The target is glucokinase (glk) from Thermotoga maritima.

Target sequence: MPKLKLIGVDLGGTTFSVGLVSEDGKILKKVTRDTLVENGKEDVIRRIAETILEVSDGEEAPYVGIGSPGSIDRENGIVRFSPNFPDWHNVPLTDELAKRTGKKVFLENDANAFVLGEKWFGAGRGHDHIVALTLGTGIGGGVVTHGYLLTGRDGIGAELGHVVVEPNGPMCNCGTRGCLEAVASATAIRRFLREGYKKYHSSLVYKLAGSPEKADAKHLFDAARQGDRFALMIRDRVVDALARAVAGYIHIFNPEIVIIGGGISRAGEILFGPLREKVVDYIMPSFVGTYEVVASPLVEDAGILGAASIIKERIGG

Starting nanobody, numbered sequentially along the chain: EVQLVESGGGLVQPGGSLRLSCAASGFTFSSYDMYWVRQAPGKGLEWVSEISTDSGYTKYPDSVKGRFTISRDNAKNTLYLQMNSLRPEDTAVYYCARESYDFESYPDYRGQGTLVTVSS

Backbone model:
């Protein structure tokens, strides 16, 4: 049947990546460039368009899916605004890219693209009720219910990273306190490690990192695996926050599967073991055994595959 | 400090072979997935191969699959790329790169690169 290749664009504030993807989700070619936001939106759009053409040279790939941070108008392919692109205001991104590439371009929010990637190519295949989180610099989320992406009345639903899990907890960049993102993101972990240095400077985390400024989630989980008490304390805080949030999603959405991706999900069982146990502490008994909590199988490929899956969602399978 | 030092590039005729090496220091090499990426003049940074921490899996784009083989020696903190059946379009600066936990993009550290020129 189709020999068509898919093009996925993972647009970020620092870099963007463009991938050529087979119909079954294999990345055949992937090219990354610096976004260079400071050069202005016309330069960014031009560089994305050039990269799309580079990746698809000699291929039958008439469709492009693009995942973008920020608030989007998916119907009209417009980026309304994004903190990653301060000078972007109602940018007609799909039209601009279509003009430059001759391809049909579809736009979705990057977190929603992530759950679509899981639905079409990842652990969400065969499921109609999916909750997905991506644990990176921030925490993005997406929900599929009854087989359809949950977008809400105004297209901004499923901000799963902003449920409050620690009343009076850390300040979140969204302007509130105690959001999941403020406790369990890579950014949150880096902050806890920098703040903890004065009291816990002998922790293995800092030996592995070489300094408190370089300490990150990888050093945290490596130290935790070796039994470091400070690392386990931070890991337990992250697990508790995630478990509270996931329990809420389970109660609200009754999902078949909860998928956790992003760089932090590469921690493996040092994170997921305690998480699965702790979730049970926060759910009604009737939900025990109704869901799975799994790591995304698409961790390194999730951005590209999520973006490519927009095509499958929009034109149908 | 994290350091990745590539070597083994050079001038080669089409159909020839090269073996690239990457010496890693300043981090626990065996704990990170590793990549090779390349950049031709005027082009973006193209993914070439990936290898898991224990060599349990490797991945390649179609453009190099069957011709290139990534490997690692965790005891020597060294990453390798065996390049066979080289073509003019393989001409690029090749970089060894380390996967980042905290970012959803390409690897956050790469070396200075080693130039591979395939004469046409």
């Amino acid at each position: 049947m189709p020999k068509l290749k898919l093009i996925g664009v993972d647009l970020g504030g620092t870099t963007f990546s463009v991938g050529l993807v087979s119909e079954d989700g294999k990345i055949l070619k992937k090219v990354t460039r610096d976004t260079l936001v400071e050069n202005g939106k016309e330069d960014v759009i031009r560089r994305i368009a050039e990269t799309i053409l580079e990746v698809s040279d000699g291929e039958e790939a008439p469709y492009v899916g693009i995942g973008s941070p920020g608030s989007i108008d998916r119907e009209n392919g417009i980026v309304r605004f994004s903190p990653n692109f301060p000078d972007w205001h109602n940018v007609p991104l799909t039209d601009e890219l279509a003009k430059r590439t001759g391809k049909k371009v579809f736009l979705e929010n990057d977190a929603n693209a992530f759950v679509l990637g899981e639905k079409w190519f990842g652990a969400g295949r065969g499921h109609d009720h999916i909750v997905a989180l991506t644990l990176g610099t921030g925490i993005g989320g997406g929900v599929v219910t009854h087989g359809y992406l949950l977008t809400g009345r105004d297209g901004i639903g499923a901000e799963l990273g902003h449920v409050v899990v620690e009343p009076n907890g850390p300040m979140c960049n969204c302007g509130t306190r105690g959001c999941l993102e403020a406790v369990a993101s890579a950014t949150a972990i880096r902050r806890f490690l920098r703040e903890g240095y004065k009291k816990y400077h002998s922790s293995l985390v800092y030996k592995l990192a070489g300094s408190p400024e370089k300490a990150d989630a990888k050093h945290l989980f490596d130290a935790a695996r070796q039994g470091d008490r400070f690392a386990l304390m931070i890991r337990d805080r992250v697990v508790d926050a995630l478990a509270r949030a996931v329990a809420g999603y389970i109660h609200i959405f009754n999902p078949e599967i909860v998928i956790i991706g992003g760089g932090i999900s590469r921690a493996g069982e040092i994170l997921f073991g305690p998480l699965r146990e702790k979730v049970v502490d926060y759910i009604m008994p009737s939900f025990v055994g109704t869901y799975e909590v799994v790591a995304s199988p698409l961790v390194e490929d999730a951005g590209i595959l999520g973006a490519a899956s927009i095509i499958k969602e929009r034109i149908g399978g | 400090e994290v350091q990745l030092v590539e070597s083994g590039g050079g001038l080669v005729q089409p159909g020839g072979s090269l073996r690239l090496s990457c010496a890693a220091s300043g981090f626990t090499f065996s704990s990170y997935d590793m990549y090779w990426v390349r950049q031709a003049p005027g082009k973006g940074l193209e993914w070439v191969s990936e290898i898991s921490t224990d060599s349990g899996y490797t991945k390649y784009p179609d453009s190099v699959k069957g011709r290139f083989t990534i490997s690692r020696d965790n005891a020597k903190n060294t990453l390798y790329l065996q390049m066979n059946s080289l073509r003019p379009e393989d001409t690029a600066v090749y970089y060894c790169a380390r996967e980042s936990y905290d970012f959803e993009s390409y690897p956050d550290y790469r070396g200075q690169g080693t130039l591979v020129t395939v004469s046409s």

All structures and binding effects here are computed predictions, with nothing measured in the lab.

## Round 1: Positions 102 and 105

In the binder's CDR3 loop, we change aspartate 102 to tryptophan and serine 105 to tyrosine. Asp102 grazes the target's Thr137 and Arg190, while Ser105 has no regular partner.

After these substitutions, the binder shows a large loss in predicted affinity. No reliable bound arrangement emerges, so contacts cannot explain the loss. The starting design remains the parent sequence, the one we build on.

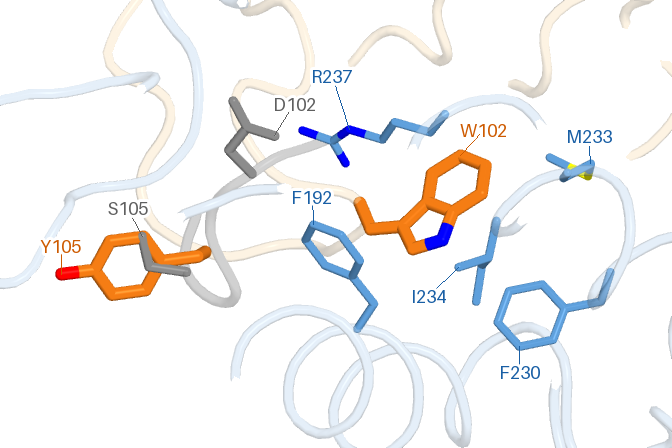
Aspartate 102 to tryptophan and serine 105 to tyrosine, with the old binder overlaid on the new pose: old side chains gray, new ones orange, and target residues including Phe192 and Phe230 blue. These views use one predicted model apiece and draw its polar contacts as dashes; the discussion ignores those that don't recur across predictions.

## Round 2: Positions 102, 103 and 107

Aspartate 102 to tryptophan now comes with phenylalanine 103 to glycine and proline 107 to tyrosine. Neither Phe103 nor Pro107 touches the target consistently.

The binder is predicted to bind more readily, and this becomes the parent sequence. Trp102 rests against the target's Ala186, Asp216, Ala217, Gly263 and Ile264, and its backbone hydrogen-bonds to Thr137. Gly103 stays free, and Tyr107 brushes target Lys30 and Thr32. Elsewhere, binder Tyr106 picks up target Asp10 and Ser17. Burying a broad indole ring plausibly helps, though no single substitution can take the credit.

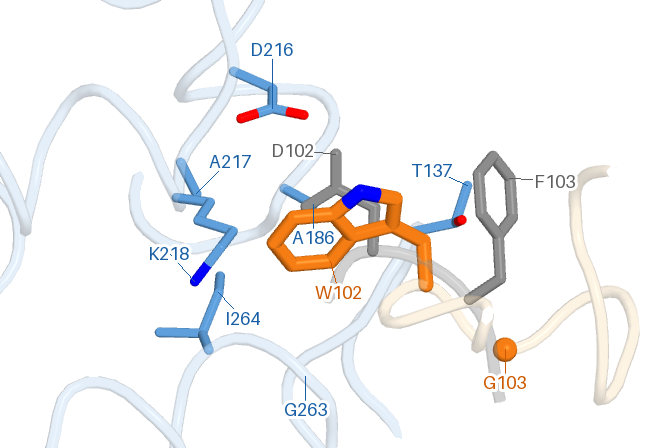
Aspartate 102 to tryptophan and phenylalanine 103 to glycine, with target Thr137, Ala186, Asp216 and Gly263.

## Round 3: Positions 57, 104 and 105

Next come tyrosine 57 to lysine in CDR2, and glutamate 104 to aspartate and serine 105 to tyrosine in CDR3. Tyr57 skims target Glu300, the Glu104 backbone hydrogen-bonds to target Thr15, and Ser105 lightly touches target Thr14 and Thr15.

With these introduced, predicted affinity falls sharply, and the parent sequence stays. The binder's placement is too uncertain to show which change is responsible.

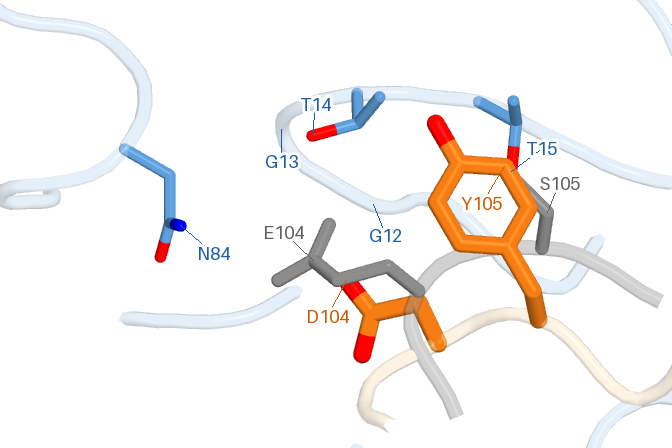
Glutamate 104 to aspartate and serine 105 to tyrosine, with target Gly12 through Thr15 and Asn84.

## Round 4: Position 105

Here serine 105 to tyrosine is tested alone, replacing the small residue beside target Thr14 and Thr15.

The prediction: a much worse binder, which we discard. There is no dependable pose to inspect, but a bulky ring may be awkward in this version of the loop.

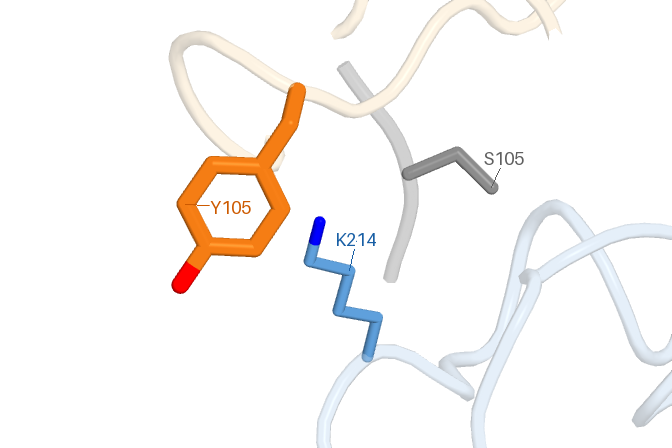
Serine 105 to tyrosine, with the old binder overlaid on the new pose and target Lys214 shown.

## Round 5: Positions 104 and 105

We pair glutamate 104 to aspartate with serine 105 to tyrosine. Both old residues contact target Thr15.

The binder shows a loss in computed affinity relative to the parent sequence, so neither is kept. Tyr105 leans on target Thr15, but Asp104 gives up the backbone hydrogen bond there. The binder also loses Tyr101's hydrogen bond to target Lys218 and Trp102's packing against target Gly263, suggesting that the loop shifts at a cost.

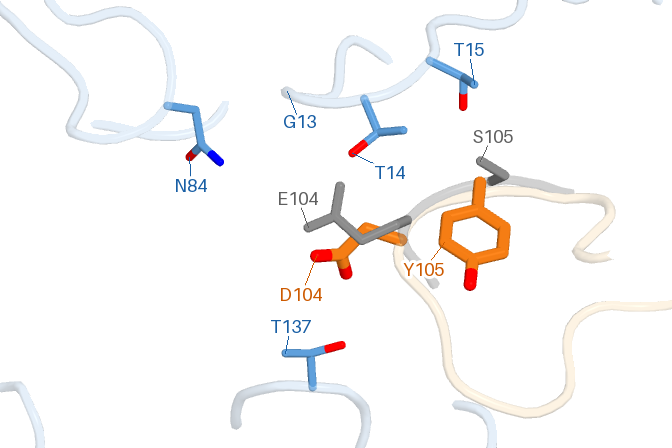
Glutamate 104 to aspartate and serine 105 to tyrosine, with target Thr14, Thr15 and Thr137.

## Round 6: Position 50

Glutamate 50 to arginine reverses a charge in CDR2. Glu50 sits near the target's Glu300, which is also negative.

The binder is now expected to bind slightly more readily, and Arg50 joins the parent sequence. It lies against Glu300 and forms a salt bridge, turning repulsion into attraction. The gain may be small because Arg50 also approaches the target's positive Arg266, and binder Tyr106 loses its contacts with target Asp10 and Ser17.

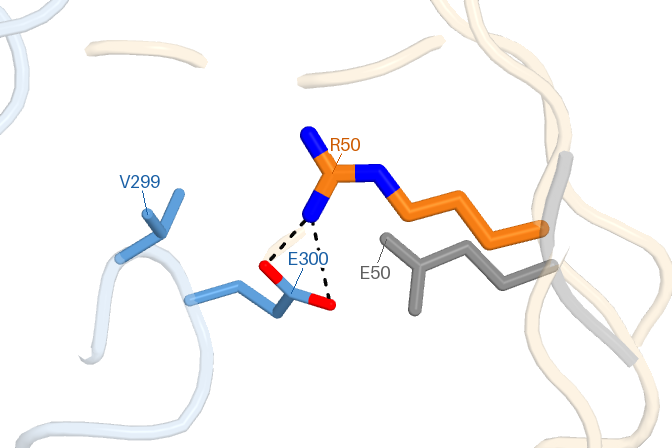
Glutamate 50 to arginine, with target Val299 and Glu300.

## Round 7: Position 104

Glutamate 104 to aspartate shortens a side chain by one carbon. In the current parent sequence, Glu104 lies along target Gly12, Gly13 and Thr14 and hydrogen-bonds to the backbone from Gly13 to Thr15.

With aspartate introduced, modelled affinity falls, and we keep the parent sequence. Asp104 preserves those hydrogen bonds and adds others to Thr14 and Thr15, although packing against Gly13 goes. These contacts do not readily explain the drop.

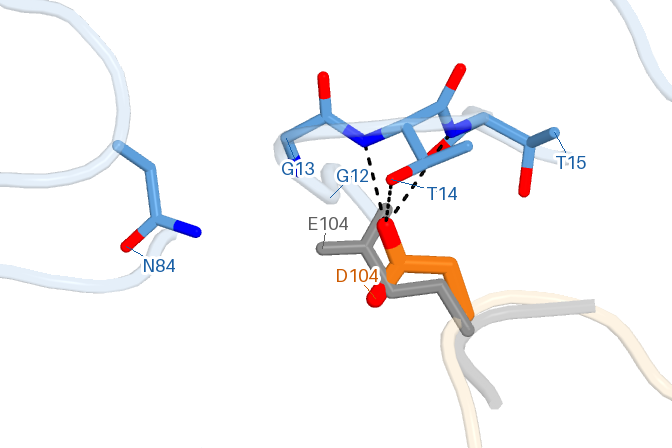
Glutamate 104 to aspartate, with target Gly12 through Thr15 and Asn84.

## Round 8: Position 105 with Arg50 present

We try serine 105 to tyrosine on the parent sequence that carries Arg50. Here Ser105 only just reaches target Thr15.

The computed result: a far worse binder, with no trustworthy pose. Arg50 evidently does not make this loop more accommodating, and serine stays.

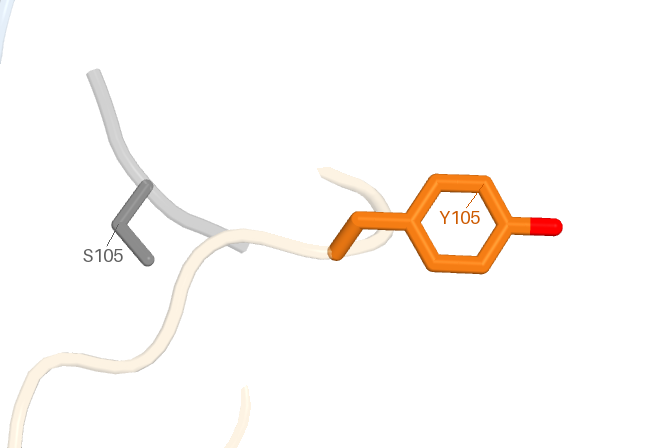
Serine 105 to tyrosine, with the old binder overlaid on the new pose and no target residue near enough to draw.

## Round 9: Positions 99 and 102

In CDR3, we change glutamate 99 to isoleucine and tryptophan 102 to leucine. Glu99 forms a salt bridge with target Arg266, and Trp102 presses against target Ala186 and Asp216.

After both substitutions, the binder shows a large loss in predicted affinity, and we drop them. It cannot be placed with confidence. Isoleucine cannot form the salt bridge and leucine offers less surface than tryptophan, so either could contribute.

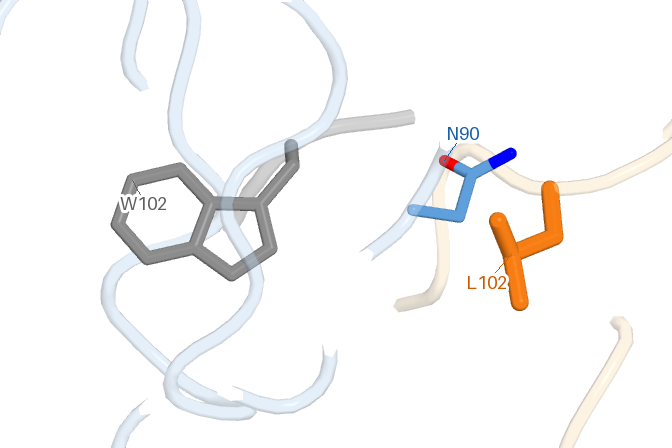
Tryptophan 102 to leucine, with the old binder overlaid on the new pose and target Asn90 shown.

## Round 10: Positions 31, 100 and 104

Serine 31 to glutamate in CDR1 accompanies serine 100 to proline and glutamate 104 to aspartate in CDR3. The backbones of Ser31 and Ser100 hydrogen-bond to target Lys218 and Arg266 respectively, while Glu104 holds the target's Gly12 to Thr15 stretch.

The binder is predicted to bind a little more readily, so all three enter the parent sequence. Glu31 settles against target Lys218, though near the negative Asp222. Pro100 has no lasting contact, and Asp104 merely grazes target Thr137. In the framework, Asp62 gains a salt bridge to target Lys26. Proline may help by stiffening the loop, but the effects cannot be separated, and Asp104 alone is unfavorable in round 7.

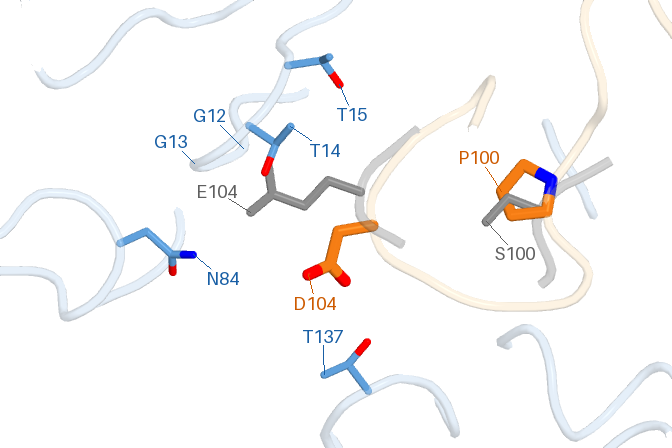
Glutamate 104 to aspartate and serine 100 to proline, with target Gly12 through Thr15 and Thr137.

## Round 11: Positions 55 and 105

We combine serine 55 to glycine in CDR2 with serine 105 to tyrosine. Ser55 has no stable target partner, and Ser105 brushes target Thr15.

With the pair introduced, predicted affinity dips slightly, leaving the parent sequence in place. Tyr105 fits against target Thr14 and Thr15, but binder Asp33 loses its salt bridge to target Arg266, and binder Glu31 and Trp102 lose some packing. Those losses may outweigh the local gain.

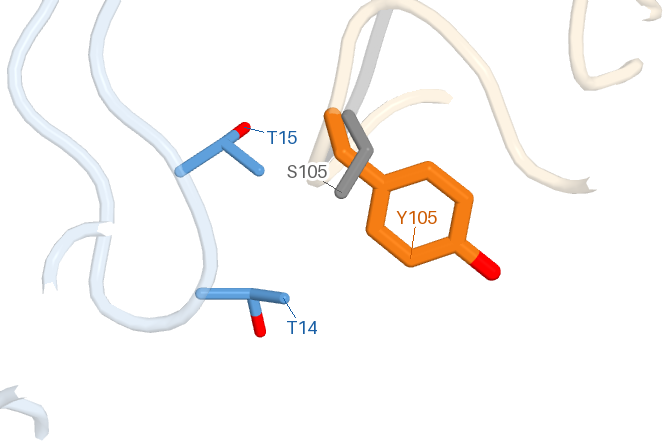
Serine 105 to tyrosine, with target Thr14 and Thr15.

## Round 12: Positions 102 and 103

The substitutions are tryptophan 102 to asparagine and glycine 103 to asparagine. Trp102 covers target Ala186, Asp216, Ala217, Lys218 and Gly263, while Gly103 skims target Thr137.

The prediction: essentially no change in binding, and the parent sequence stands. Asn102 makes only glancing contacts, but Asn103 hydrogen-bonds to target Arg266, and binder Tyr101 takes up packing against Ala217 and Gly263. The tryptophan seems replaceable when its neighbors compensate.

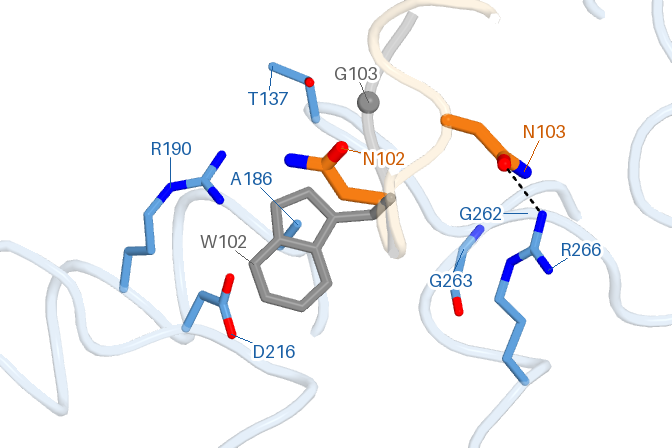
Tryptophan 102 and glycine 103 to asparagine, with target Thr137, Ala186, Gly263 and Arg266.

## Round 13: Positions 53, 55 and 105

Threonine 53 to aspartate joins serine 55 to glycine and serine 105 to tyrosine. Thr53 and Ser55, both in CDR2, lack persistent target contacts, and Ser105 sits at the edge of target Thr15.

The binder shows about the same predicted affinity as the parent sequence, which we retain. Asp53 and Gly55 remain unengaged, and Tyr105 hardly meets Thr15. Binder Trp102 gains contacts with target Arg190 and Gly263, while binder Asp62 loses its bridge to target Lys26. Such distant gains and losses may cancel.

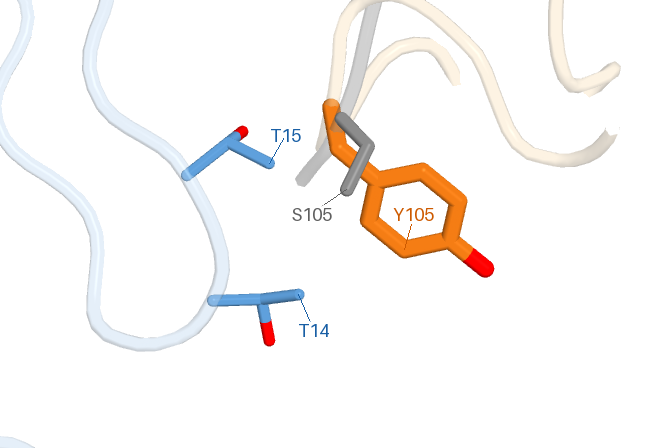
Serine 105 to tyrosine, shown beside target Thr14 and Thr15.

## Round 14: Position 101

Tyrosine 101 to serine removes a ring from CDR3. Tyr101 lies against target Lys218 and Arg266, and its backbone hydrogen-bonds to Arg266.

The binder is now expected to bind far less readily, so tyrosine stays. No convincing pose emerges. Aromatic rings pack well against long lysine and arginine side chains, and this one probably anchors the loop.

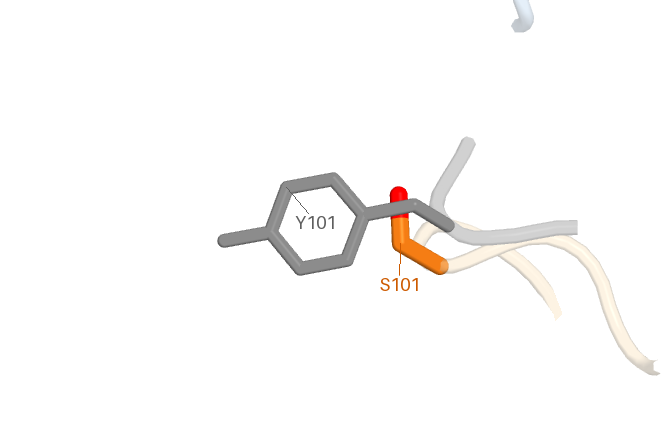
Tyrosine 101 to serine, with the old binder overlaid on the new pose and no target residue within drawing range.

## Round 15: Positions 105 and 106

Serine 105 to tyrosine and tyrosine 106 to glycine move a ring one place along CDR3. Ser105 grazes target Thr15. Tyr106 nestles against target Ser17, Lys30 and Ile304, hydrogen-bonding to Asp10 and the Ile304 backbone.

With these introduced, computed affinity falls, and neither is kept. Tyr105 reaches target Val299, Glu300 and Ala302 and hydrogen-bonds to the Gly262 backbone, but Gly106 holds nothing. Salt bridges from binder Asp33, Lys59 and Asp62 to target Arg266, Glu300 and Lys26, respectively, also disappear. The relocated ring apparently cannot repay those losses.

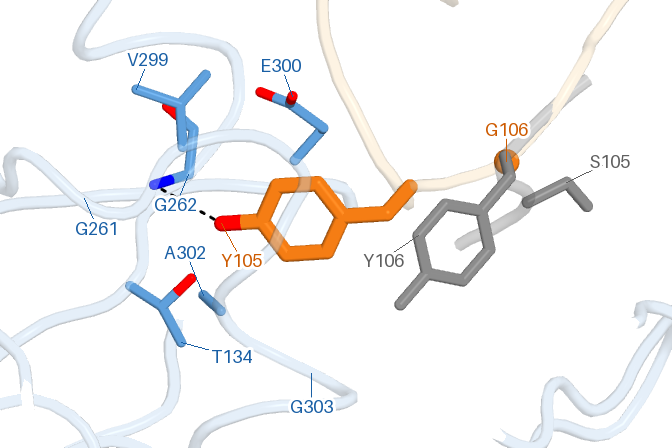
Tyrosine 106 to glycine and serine 105 to tyrosine, with target Gly262, Val299, Glu300 and Ala302.

## What this target wants

The best design comes from round 10. It carries Glu31, Arg50, Pro100, Trp102, Gly103, Asp104 and Tyr107, and is predicted to bind far better than the start, with moderate confidence in the modelled interface.

Final sequence: EVQLVESGGGLVQPGGSLRLSCAASGFTFSEYDMYWVRQAPGKGLEWVSRISTDSGYTKYPDSVKGRFTISRDNAKNTLYLQMNSLRPEDTAVYYCAREPYWGDSYYDYRGQGTLVTVSS

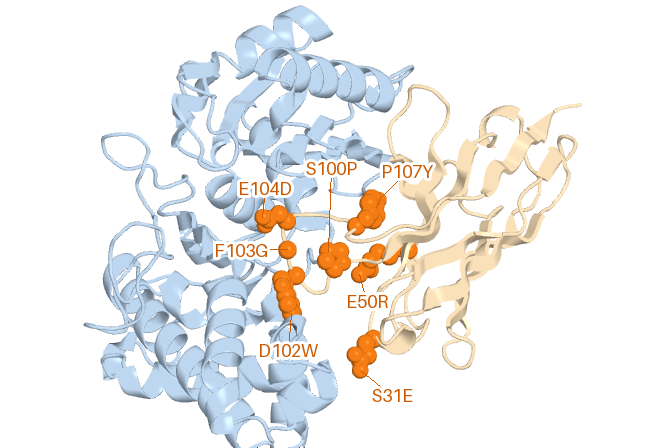
The final complex, with the target pale blue, the binder pale orange, and side chains that differ from the start as orange spheres.

The predictions favor aromatic side chains at particular CDR3 positions. The clearest case is Tyr101, against target Lys218 and Arg266. Tyr106 near target Asp10 and Ile304 also looks valuable, although its removal is never tested alone. Trp102 suits the target patch around Ala186 and Ala217, but asparagines at 102 and 103 do about as well.

They also favor matched charges: binder Arg50 and Lys59 facing the target's acidic Glu300 and Asp301 patch, and binder Asp33 and Glu99 facing target Arg266. Of these, only Arg50 is tested in isolation. The framework carries part of the interface too, with binder Leu45 and Trp47 pairing backbone to backbone with target Thr32 and Lys30.

The predictions argue against shrinking Tyr101 to serine, replacing Glu99 and Trp102 together with aliphatic residues, or shortening Glu104 on its own. At binder position 105 they favor keeping the small serine, since variants with tyrosine there range from neutral to far worse.